# Antibody variants against ribonuclease T1

The target was ribonuclease T1.

Target sequence: MQFKALIVSLLAVAAQAAPASPNEERSAIEKRATTCGSTYYTTAQVNAAANAACQHVRAGTQAGSSNYPHRYNNYEGFNFKASGPWQEFPLRSSGVYTGGSPGADRVIINGNCAIAGQITHTGASGNAFVGCSGTTLG

Starting antibody Fv, numbered sequentially along each chain: VH: EVQLVQSGAEVKKPGSSVKVSCKASGGTISNHALSWVRQAPGQGLEWMGAIVQIYEYINYAQKFQGRVTITADESTSTAYMELSSLRSEDTAVYYCARGSGKPLAFEYWGQGTLVTVSS VL: NFMLTQPHSVSESPGKTVTISCTRSSGSIDSKNLQWYQQRPGSAPTTVIYEGSKRPSGVPDRFSGSIDSSSNSASLTISGLKTEDEADYYCQSYDFTTPQYIFGGGTKLTVL

Predicted complex (target, then binder):
């Protein structure tokens, strides 16, 4: 089609697409949005955190004076949706993490900046993690 | 203080490969972006690629994709850049450069390694 | 991706002030993402400005940097020029979209 103005729909979605079909869109949304403990995160919140982590990984930087992102080794054995190696980055309902207290929740990305899952200290013992909704143990 | 010390000058024939080393003293290379930047005679600075060891991330400039390999050895605090299928236009000074805790800048530079590609 | 454009050369007399420009071709110039390097003949580059206007330790305060959003450019200003300032000067930014480090073409400063 010669109407590249519609490909300008890049607009919506180089960031996010209008759904192609209800079933695929619902499945994609469910795989992004998540609940960690009692805190719900939208697809947009998860994607924003993942994108910030990705920019740090590519530039070799960390948020503020923190050590995030940093390597997550998956000793808990989660069934991640993307292959390792993985980096963890704080996931916050207040906005994209830029430093300070990380809270309990994390988005996990790999070196290709694919989202592998979401995990949380909420409901786990010590320094361990449990999966947020949609991230399961193997 | 961090210092980056590179291997010595090399003379290479077209079609061969070169591997330049960059050893850090007084600091580390694993927790910062370490880049390779070249400069042909009379020309400007050209970024070739970087490694961020702690993220296991390697990124090559598109121009060099397929010909350049960047590696690092944490135990010796040494990074390497290998450029294959050398051509005369690859004659240049090759620098390693490391970031700092401040993002996006090259705070430390090696002394440079002249690679001459001639028949 | 974007380009950073610098004048090929500038010259000025000792004691005077010179300004070297760096114009970004697309996307907004960002003070957190703009560096300046000095390269004396036969030497490796050294950082003279980072994050648009900040000086590393040891760089004299006669070196200053600024950002002009309206022209989408950065400037390196060197006051009280000394003969030792004769060098090539490069601006640099990181392009998150490609991703890569982008250098300007360089400016040769002559102090006459």
């Amino acid at each position: 089609m010669q109407f590249k103005a519609l490909i300008v729909s890049l607009l919506a979605v180089a960031a996010q697409a209008a759904p192609a079909s209800p079933n695929e869109e619902r499945s994609a949304i469910e795989k992004r949005a998540t609940t960690c403990g009692s805190t719900y995160y939208t697809t947009a919140q998860v994607n924003a955190a993942a994108n910030a982590a990705c920019q740090h990984v590519r530039a070799g930087t960390q948020a503020g004076s923190s050590n995030y992102p940093h390597r997550y080794n998956n000793y808990e054995g989660f069934n991640f949706k993307a292959s390792g190696p993985w980096q963890e980055f704080p996931l916050r309902s207040s906005g994209v993490y830029t430093g300070g207290s990380p809270g309990a929740d994390r988005v996990i990305i790999n070196g290709n900046c694919a989202i592998a899952g979401q995990i949380t200290h909420t409901g786990a013992s010590g320094n361990a993690f449990v999966g947020c909704s949609g991230t399961t143990l193997g | 203080e961090v210092q980056l010390v590179q291997s010595g000058a090399e003379v290479k024939k077209p079609g061969s490969s070169v591997k330049v080393s960059c050893k850090a003293s007084g600091g580390t290379i694993s927790n910062h972006a370490l880049s390779w930047v070249r400069q042909a005679p009379g020309q400007g600075l050209e970024w070739m690629g970087a490694i961020v060891q702690i993220y296991e991330y390697i990124n090559y400039a598109q121009k060099f994709q397929g010909r350049v390999t960047i590696t690092a050895d944490e135990s010796t605090s040494t990074a390497y850049m290998e450029l294959s299928s050398l051509r005369s236009e690859d004659t240049a000074v090759y620098y390693c450069a490391r970031g700092s805790g401040k993002p996006l800048a090259f705070e430390y530079w090696g002394q440079g390694t002249l690679v001459t590609v001639s028949s | 991706n974007f380009m950073l454009t610098q004048p090929h050369s500038v010259s000025e007399s000792p004691g005077k002030t010179v300004t070297i420009s760096c114009t970004r071709s697309s996307g907004s110039i960002d003070s957190k993402n703009l560096q300046w390097y000095q390269q004396r003949p036969g030497s490796a580059p050294t950082t003279v400005i980072y994050e648009g206007s900040k000086r590393p330790s040891g760089v004299p305060d006669r070196f200053s940097g600024s950002i002009d959003s309206s022209s989408n450019s950065a400037s390196l200003t060197i006051s009280g020029l000394k003969t030792e300032d004769e060098a090539d000067y490069y601006c640099q930014s990181y392009d998150f979209t490609t991703p890569q480090y982008i250098f300007g073409g360089g400016t040769k400063l002559t102090v006459l």

Every structure and every effect on binding described here was computed, and none was measured.

## Heavy CDR-H2: the two tyrosines

The first trial changed heavy tyrosine 57 to arginine. The tyrosine had rested against target Val57 and Arg58, both in a helix. Predicted binding was reduced. The variant could not be placed reliably, so its contacts were unknown, but a positive charge may have been a poor neighbour for target Arg58.

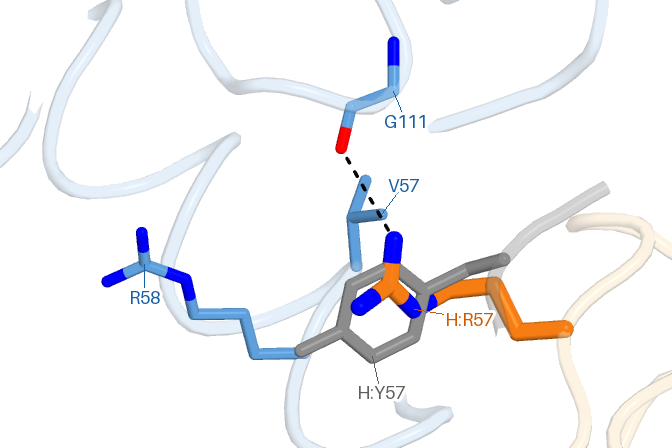
Heavy tyrosine 57 to arginine near target Val57, Arg58 and Gly111, with the old side chain gray, the new one orange and target residues blue. Each close-up shows one of several predicted models, with close polar atoms joined by dashes; the text goes by what most predictions agree on, which may be fewer bonds.

Again from the starting design, the second trial changed heavy tyrosine 55 to leucine. This tyrosine lay against target Val57, Pro69 and Gln87 and hydrogen-bonded to the backbone of target Thr61 and Pro69. The edit was computed to be unfavorable. No dependable pose emerged; perhaps leucine gave up the hydrogen bonds without fitting well enough to compensate.

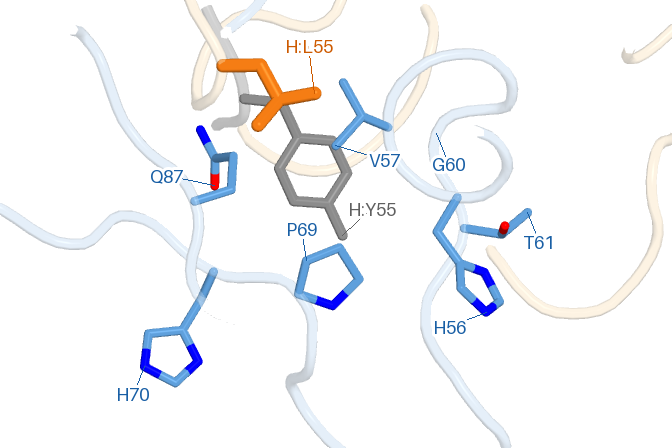
Heavy tyrosine 55 to leucine, overlaid on the earlier pose, with target Val57, Thr61, Pro69 and Gln87.

The third trial changed the same heavy tyrosine 55 to threonine, replacing the ring and its contacts with a short, branched, polar side chain. This was expected to reduce affinity. The pose was again uncertain, and a plausible reading is that the starting interface had too little grip elsewhere to spare the tyrosine.

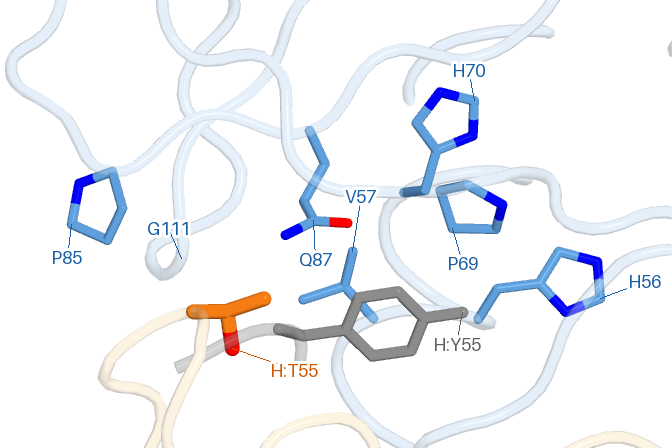
Heavy tyrosine 55 to threonine among target Val57, Pro69, Gln87 and Gly111.

## Heavy CDR-H3: position 101

The fourth trial changed heavy glycine 101 to arginine, where the glycine had made no steady contact with the target. Predicted binding was greatly improved, and this became the best design so far. The pose shifted. Heavy Arg101 formed a backbone-to-backbone hydrogen bond with target Gln62, lay against target Gln62 and Ser65, and hydrogen-bonded to the backbone of target Ser66. An exposed loop offers free carbonyl oxygens, and a long side chain rich in hydrogen-bond donors probably gave the antibody a new anchor there.

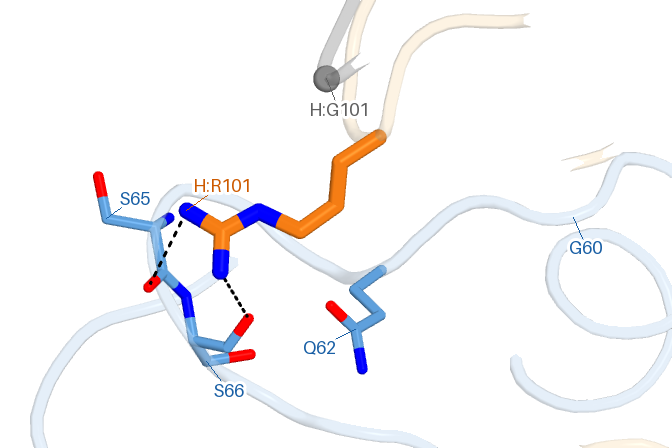
Heavy glycine 101 to arginine beside target Gly60, Gln62, Ser65 and Ser66.

## Heavy CDR-H2 and light CDR-L3 around the target helix

With heavy Arg101 carried forward, the fifth trial repeated heavy tyrosine 57 to arginine, removing the ring from target Val57 and Arg58. The edit was computed to be strongly unfavorable. Once more the complex had no reliable pose, so the new anchor apparently could not make up for this substitution.

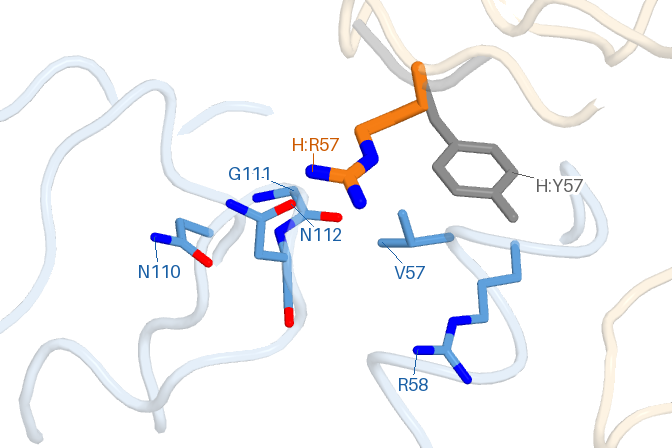
Heavy tyrosine 57 to arginine, overlaid on the earlier pose, near target Val57, Arg58 and Gly111.

In the sixth trial the edit was heavy valine 52 to serine. The valine had sat against target Gly60, just past the helix. Predicted binding fell. The serine only grazed target Val57 and Gly60, and the pose moved: heavy Tyr55 picked up target His56 and Thr61, while heavy Glu56 lost its packing with target Pro85 and heavy Arg101 its packing with target Gln62. Glycine leaves a flat stretch of backbone exposed, which valine's methyl groups likely covered better than serine could.

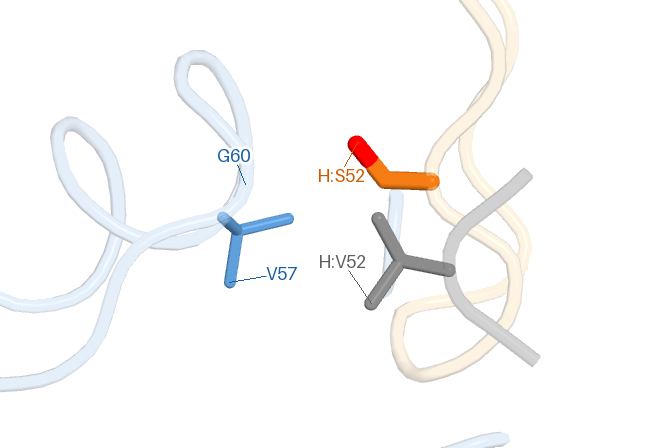
Heavy valine 52 to serine next to target Val57 and Gly60.

The seventh trial changed light proline 99 to aspartate, at a position that leaned on target Arg58. It was expected to reduce affinity. Yet the aspartate kept that packing and added a salt bridge to the same arginine, so the contacts did not explain the result. An exposed ion pair often gains little over solvation by water, and proline's stiffening of the loop may have been worth more.

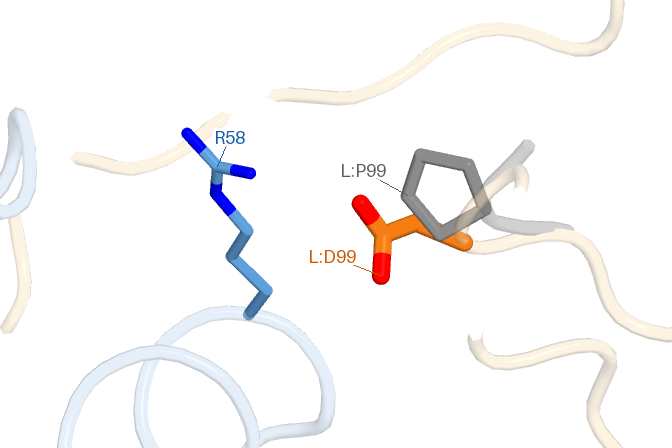
Light proline 99 to aspartate at target Arg58, with the earlier binder overlaid on the new pose.

The eighth trial changed heavy tyrosine 55 to valine. In the best design so far, the tyrosine touched target Val57, Gly60, Pro69 and Gln87 and retained its hydrogen bonds to the backbone of target Thr61 and Pro69. The edit was computed to be favorable and was kept alongside heavy Arg101. Valine nestled against target Val57, Gln87 and Gly111. Heavy Glu56 lost its salt bridge to target Arg71, but heavy Ile54 now met that arginine, heavy Arg101 lay against target Gly60, and heavy Lys102 hydrogen-bonded to target Gln62.

The smaller residue may have let both heavy loops settle more closely. Leucine and threonine had been tried before heavy Arg101 was present, so their different outcomes could reflect the background as much as the side chain.

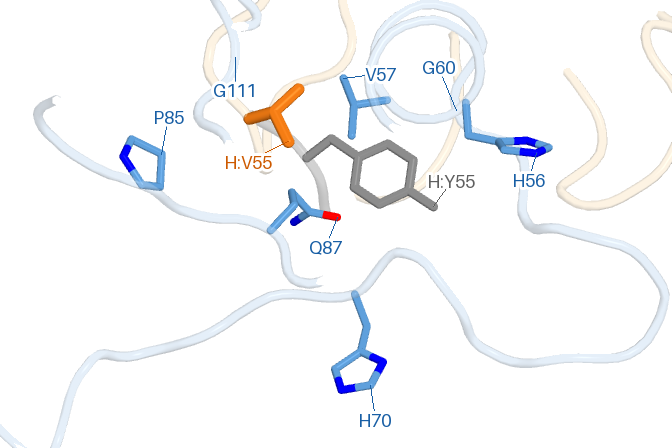
Heavy tyrosine 55 to valine among target Val57, Gly60, Gln87 and Gly111.

## The heavy loops along target residues 58 to 66

The ninth trial changed heavy serine 100 to arginine. The serine had only brushed target Gly60 and Thr61. Predicted binding was sharply reduced. The new arginine found no steady partner, and although heavy Pro103 gained contact with target Thr61, heavy Arg101 lost its hold on target Gly60 and its backbone hydrogen bond with target Gln62. The added bulk probably displaced the neighbouring anchor.

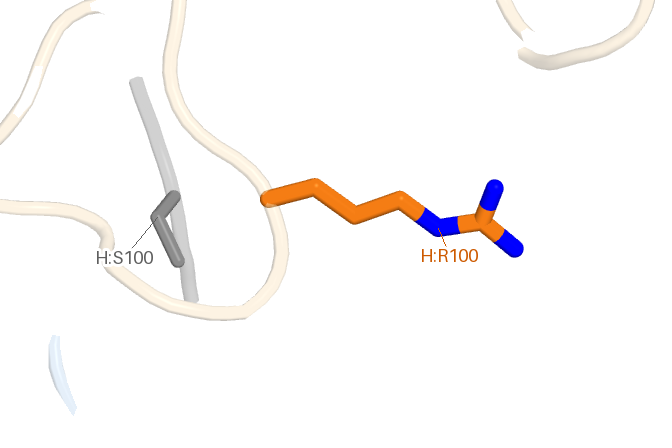
Heavy serine 100 to arginine, with the earlier binder overlaid on the new pose and no target residue near enough to draw.

Heavy tyrosine 57 to glutamine was the tenth trial; by now the ring rested on target Arg58 alone. The edit was expected to reduce affinity greatly, and it left no trustworthy pose. Since glutamine is neutral, charge repulsion could not account for all the results at this position. Loss of the broad aromatic face was the more likely common cause.

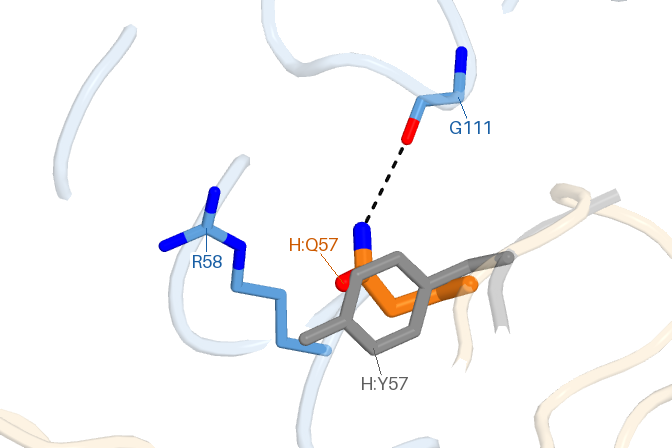
Heavy tyrosine 57 to glutamine near target Arg58 and Gly111.

The eleventh trial changed heavy lysine 102 to leucine. The lysine had hydrogen-bonded to target Gln62 and the backbone of target Ser66. This was computed to be strongly unfavorable. Leucine made only glancing contact with target Gly64. Heavy Arg101 left target Gly60 for new contacts with target Gln62, Ser65 and Ser66, and heavy Val55 lost target Gly111. The polar loop seemed to need donors from both basic residues, and leucine's side chain has none.

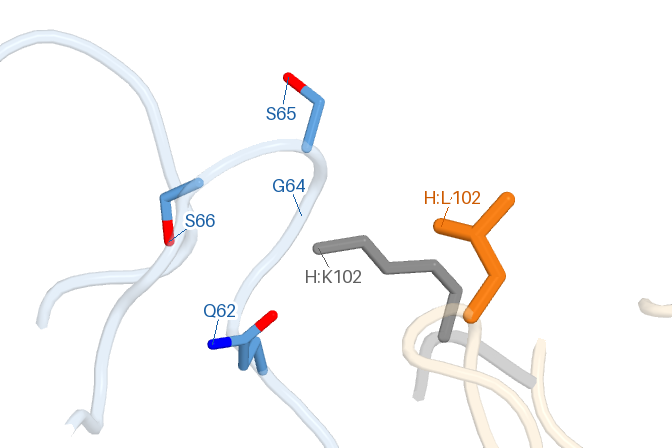
Heavy lysine 102 to leucine beside target Gln62, Gly64, Ser65 and Ser66.

The twelfth trial changed heavy valine 52 to tyrosine, at the contact with target Gly60. Predicted binding dropped steeply. The variant could not be positioned with confidence, possibly because the ring was too large for so close an approach to the backbone. Together with the serine result, this suggested a preference for a modest hydrophobic side chain.

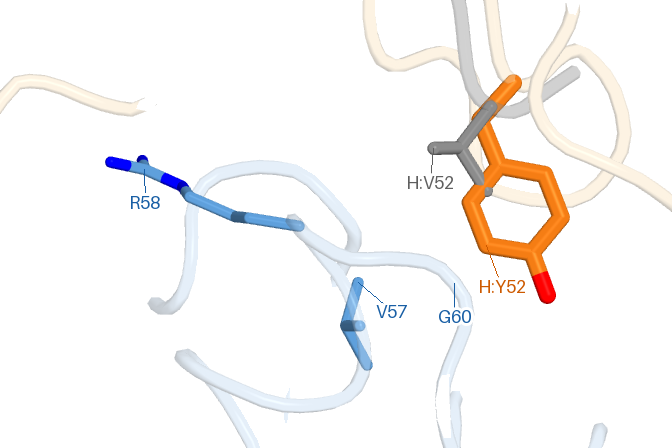
Heavy valine 52 to tyrosine near target Val57, Arg58 and Gly60.

In the thirteenth trial, the edit was heavy arginine 101 to serine. The arginine had lain along target Gly60 and Gln62, hydrogen-bonding to the backbone of each. A large loss of affinity was predicted. Serine kept only the backbone-to-backbone bond with target Gln62, the pose shifted, and heavy Val52 came off target Gly60. That main-chain bond alone was apparently insufficient.

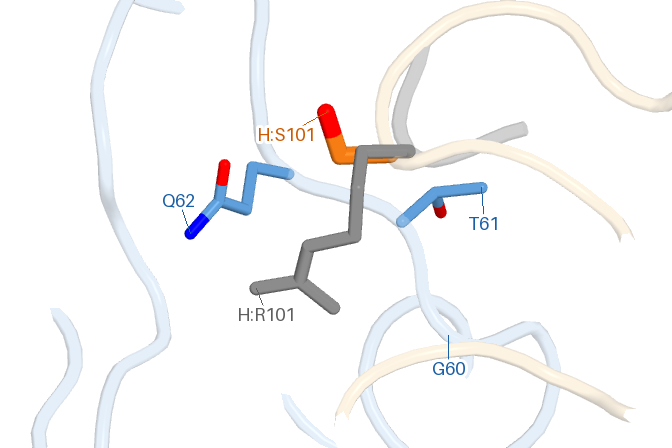
Heavy arginine 101 to serine by target Gly60, Thr61 and Gln62, with the earlier binder overlaid on the new pose.

The fourteenth trial changed heavy arginine 101 to glutamine, starting from those same contacts with target Gly60 and Gln62. It was computed to be strongly unfavorable. Glutamine preserved both the backbone bond and the packing with target Gln62, but did not engage target Gly60. Heavy Val52 also lost that glycine, and light Pro99 lost target Arg58. Arginine's reach and charged tip likely helped seat the wider interface.

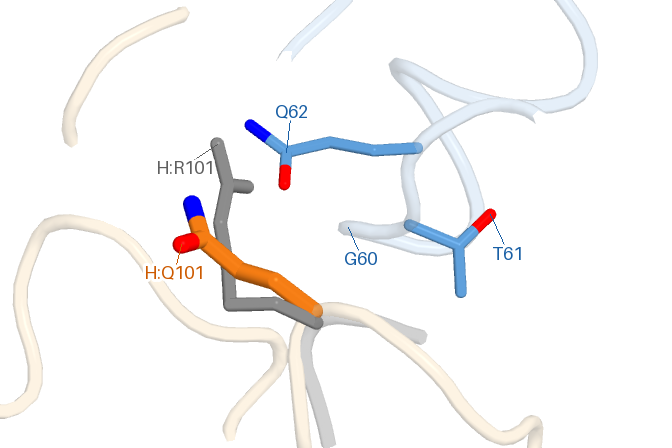
Heavy arginine 101 to glutamine by target Gly60, Thr61 and Gln62, with the earlier binder overlaid on the new pose.

## Light CDR-L3 at target Ala59

The fifteenth trial changed light tyrosine 94 to histidine. The tyrosine had covered target Ala59 at the end of the helix. Predicted binding was reduced. Histidine made no lasting contact, and light Pro99 lost target Arg58. A smaller, more polar ring was probably a poorer partner for alanine's methyl group.

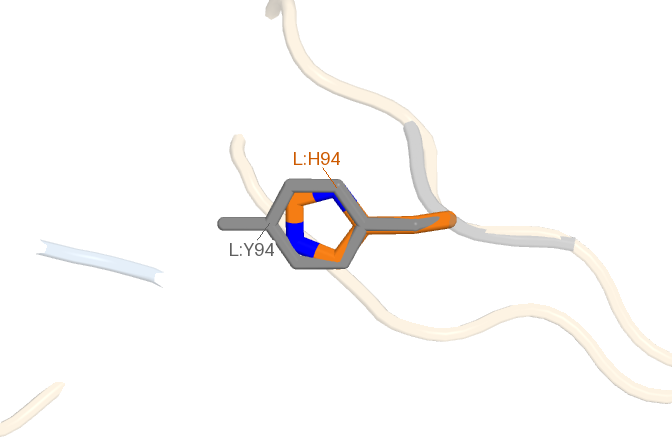
Light tyrosine 94 to histidine, with the earlier binder overlaid on the new pose and no target residue near enough to draw.

The sixteenth trial changed light tyrosine 94 to phenylalanine, removing just the hydroxyl from the ring on target Ala59. This was expected to reduce affinity greatly. The ring still met the alanine, but heavy Arg101 lost its hydrogen bond and packing with target Gly60. The local contacts did not explain so large an effect. The tyrosine had hydrogen-bonded to the backbone of target Arg58 in the starting design, hinting at a positioning role for the hydroxyl, though that bond was not seen in the best design so far.

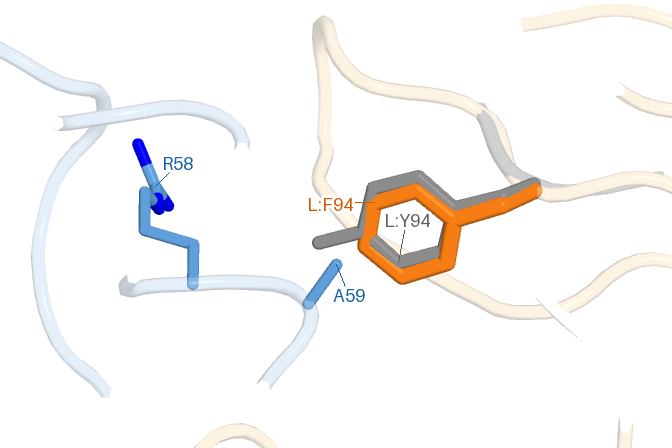
Light tyrosine 94 to phenylalanine near target Arg58 and Ala59, with the earlier binder overlaid on the new pose.

The seventeenth trial changed light tyrosine 101 to tryptophan, where the tyrosine had just skimmed target Ala59. The edit was expected to enhance affinity and was kept. Tryptophan packed against the alanine, its larger ring system presumably closing a gap.

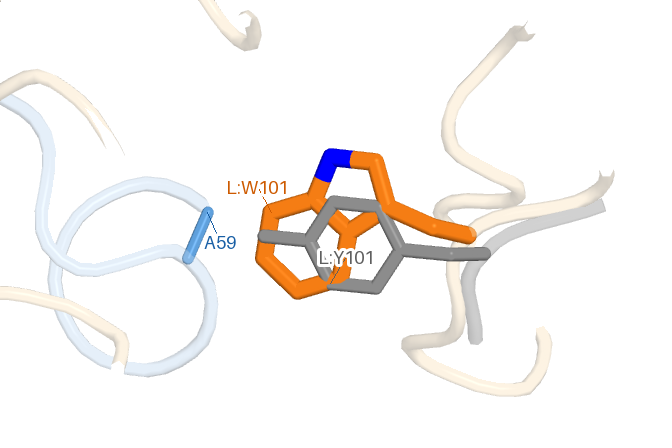
Light tyrosine 101 to tryptophan at target Ala59.

## The whole interface

The best design overall carried heavy glycine 101 to arginine, heavy tyrosine 55 to valine and light tyrosine 101 to tryptophan. Its predicted binding was greatly improved over the start, and its interface was modelled with confidence.

Final sequence: VH: EVQLVQSGAEVKKPGSSVKVSCKASGGTISNHALSWVRQAPGQGLEWMGAIVQIVEYINYAQKFQGRVTITADESTSTAYMELSSLRSEDTAVYYCARGSRKPLAFEYWGQGTLVTVSS VL: NFMLTQPHSVSESPGKTVTISCTRSSGSIDSKNLQWYQQRPGSAPTTVIYEGSKRPSGVPDRFSGSIDSSSNSASLTISGLKTEDEADYYCQSYDFTTPQWIFGGGTKLTVL

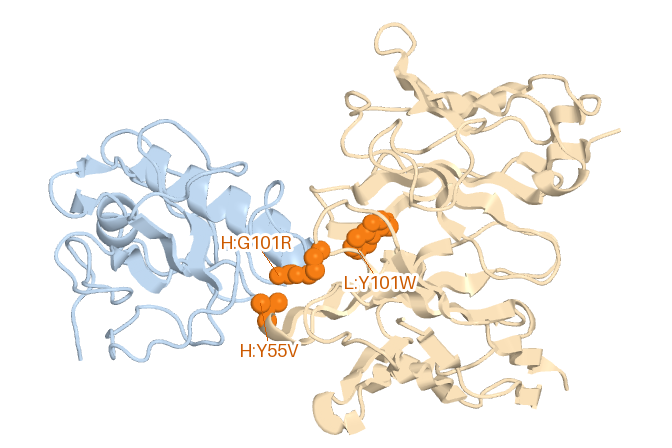
The final complex, with the target pale blue, the binder pale orange and side chains that differ from the start as orange spheres.

On the target loop from Gly60 to Ser66, the predictions favored long, basic hydrogen-bond donors: arginine at heavy 101 for target Gly60 and Gln62, and lysine at heavy 102 for target Gln62 and Ser66. Beside them, heavy 100 did better as a small serine than as another arginine.

Around the target helix, they favored rings: tyrosine at heavy 57 and proline at light 99 against target Arg58, with tyrosine at light 94 and tryptophan at light 101 against target Ala59. Compact valines suited heavy 52, over target Gly60, and heavy 55, among target Val57, Gln87 and Gly111, at least with heavy Arg101 present.

The predictions argued against shortening heavy Arg101, making heavy Lys102 hydrophobic, taking the ring from heavy Tyr57 or the hydroxyl from light Tyr94, and moving heavy Val52 to either a small polar or a bulky residue. They also disfavored trading light Pro99 for an acid, even though it formed a salt bridge with target Arg58.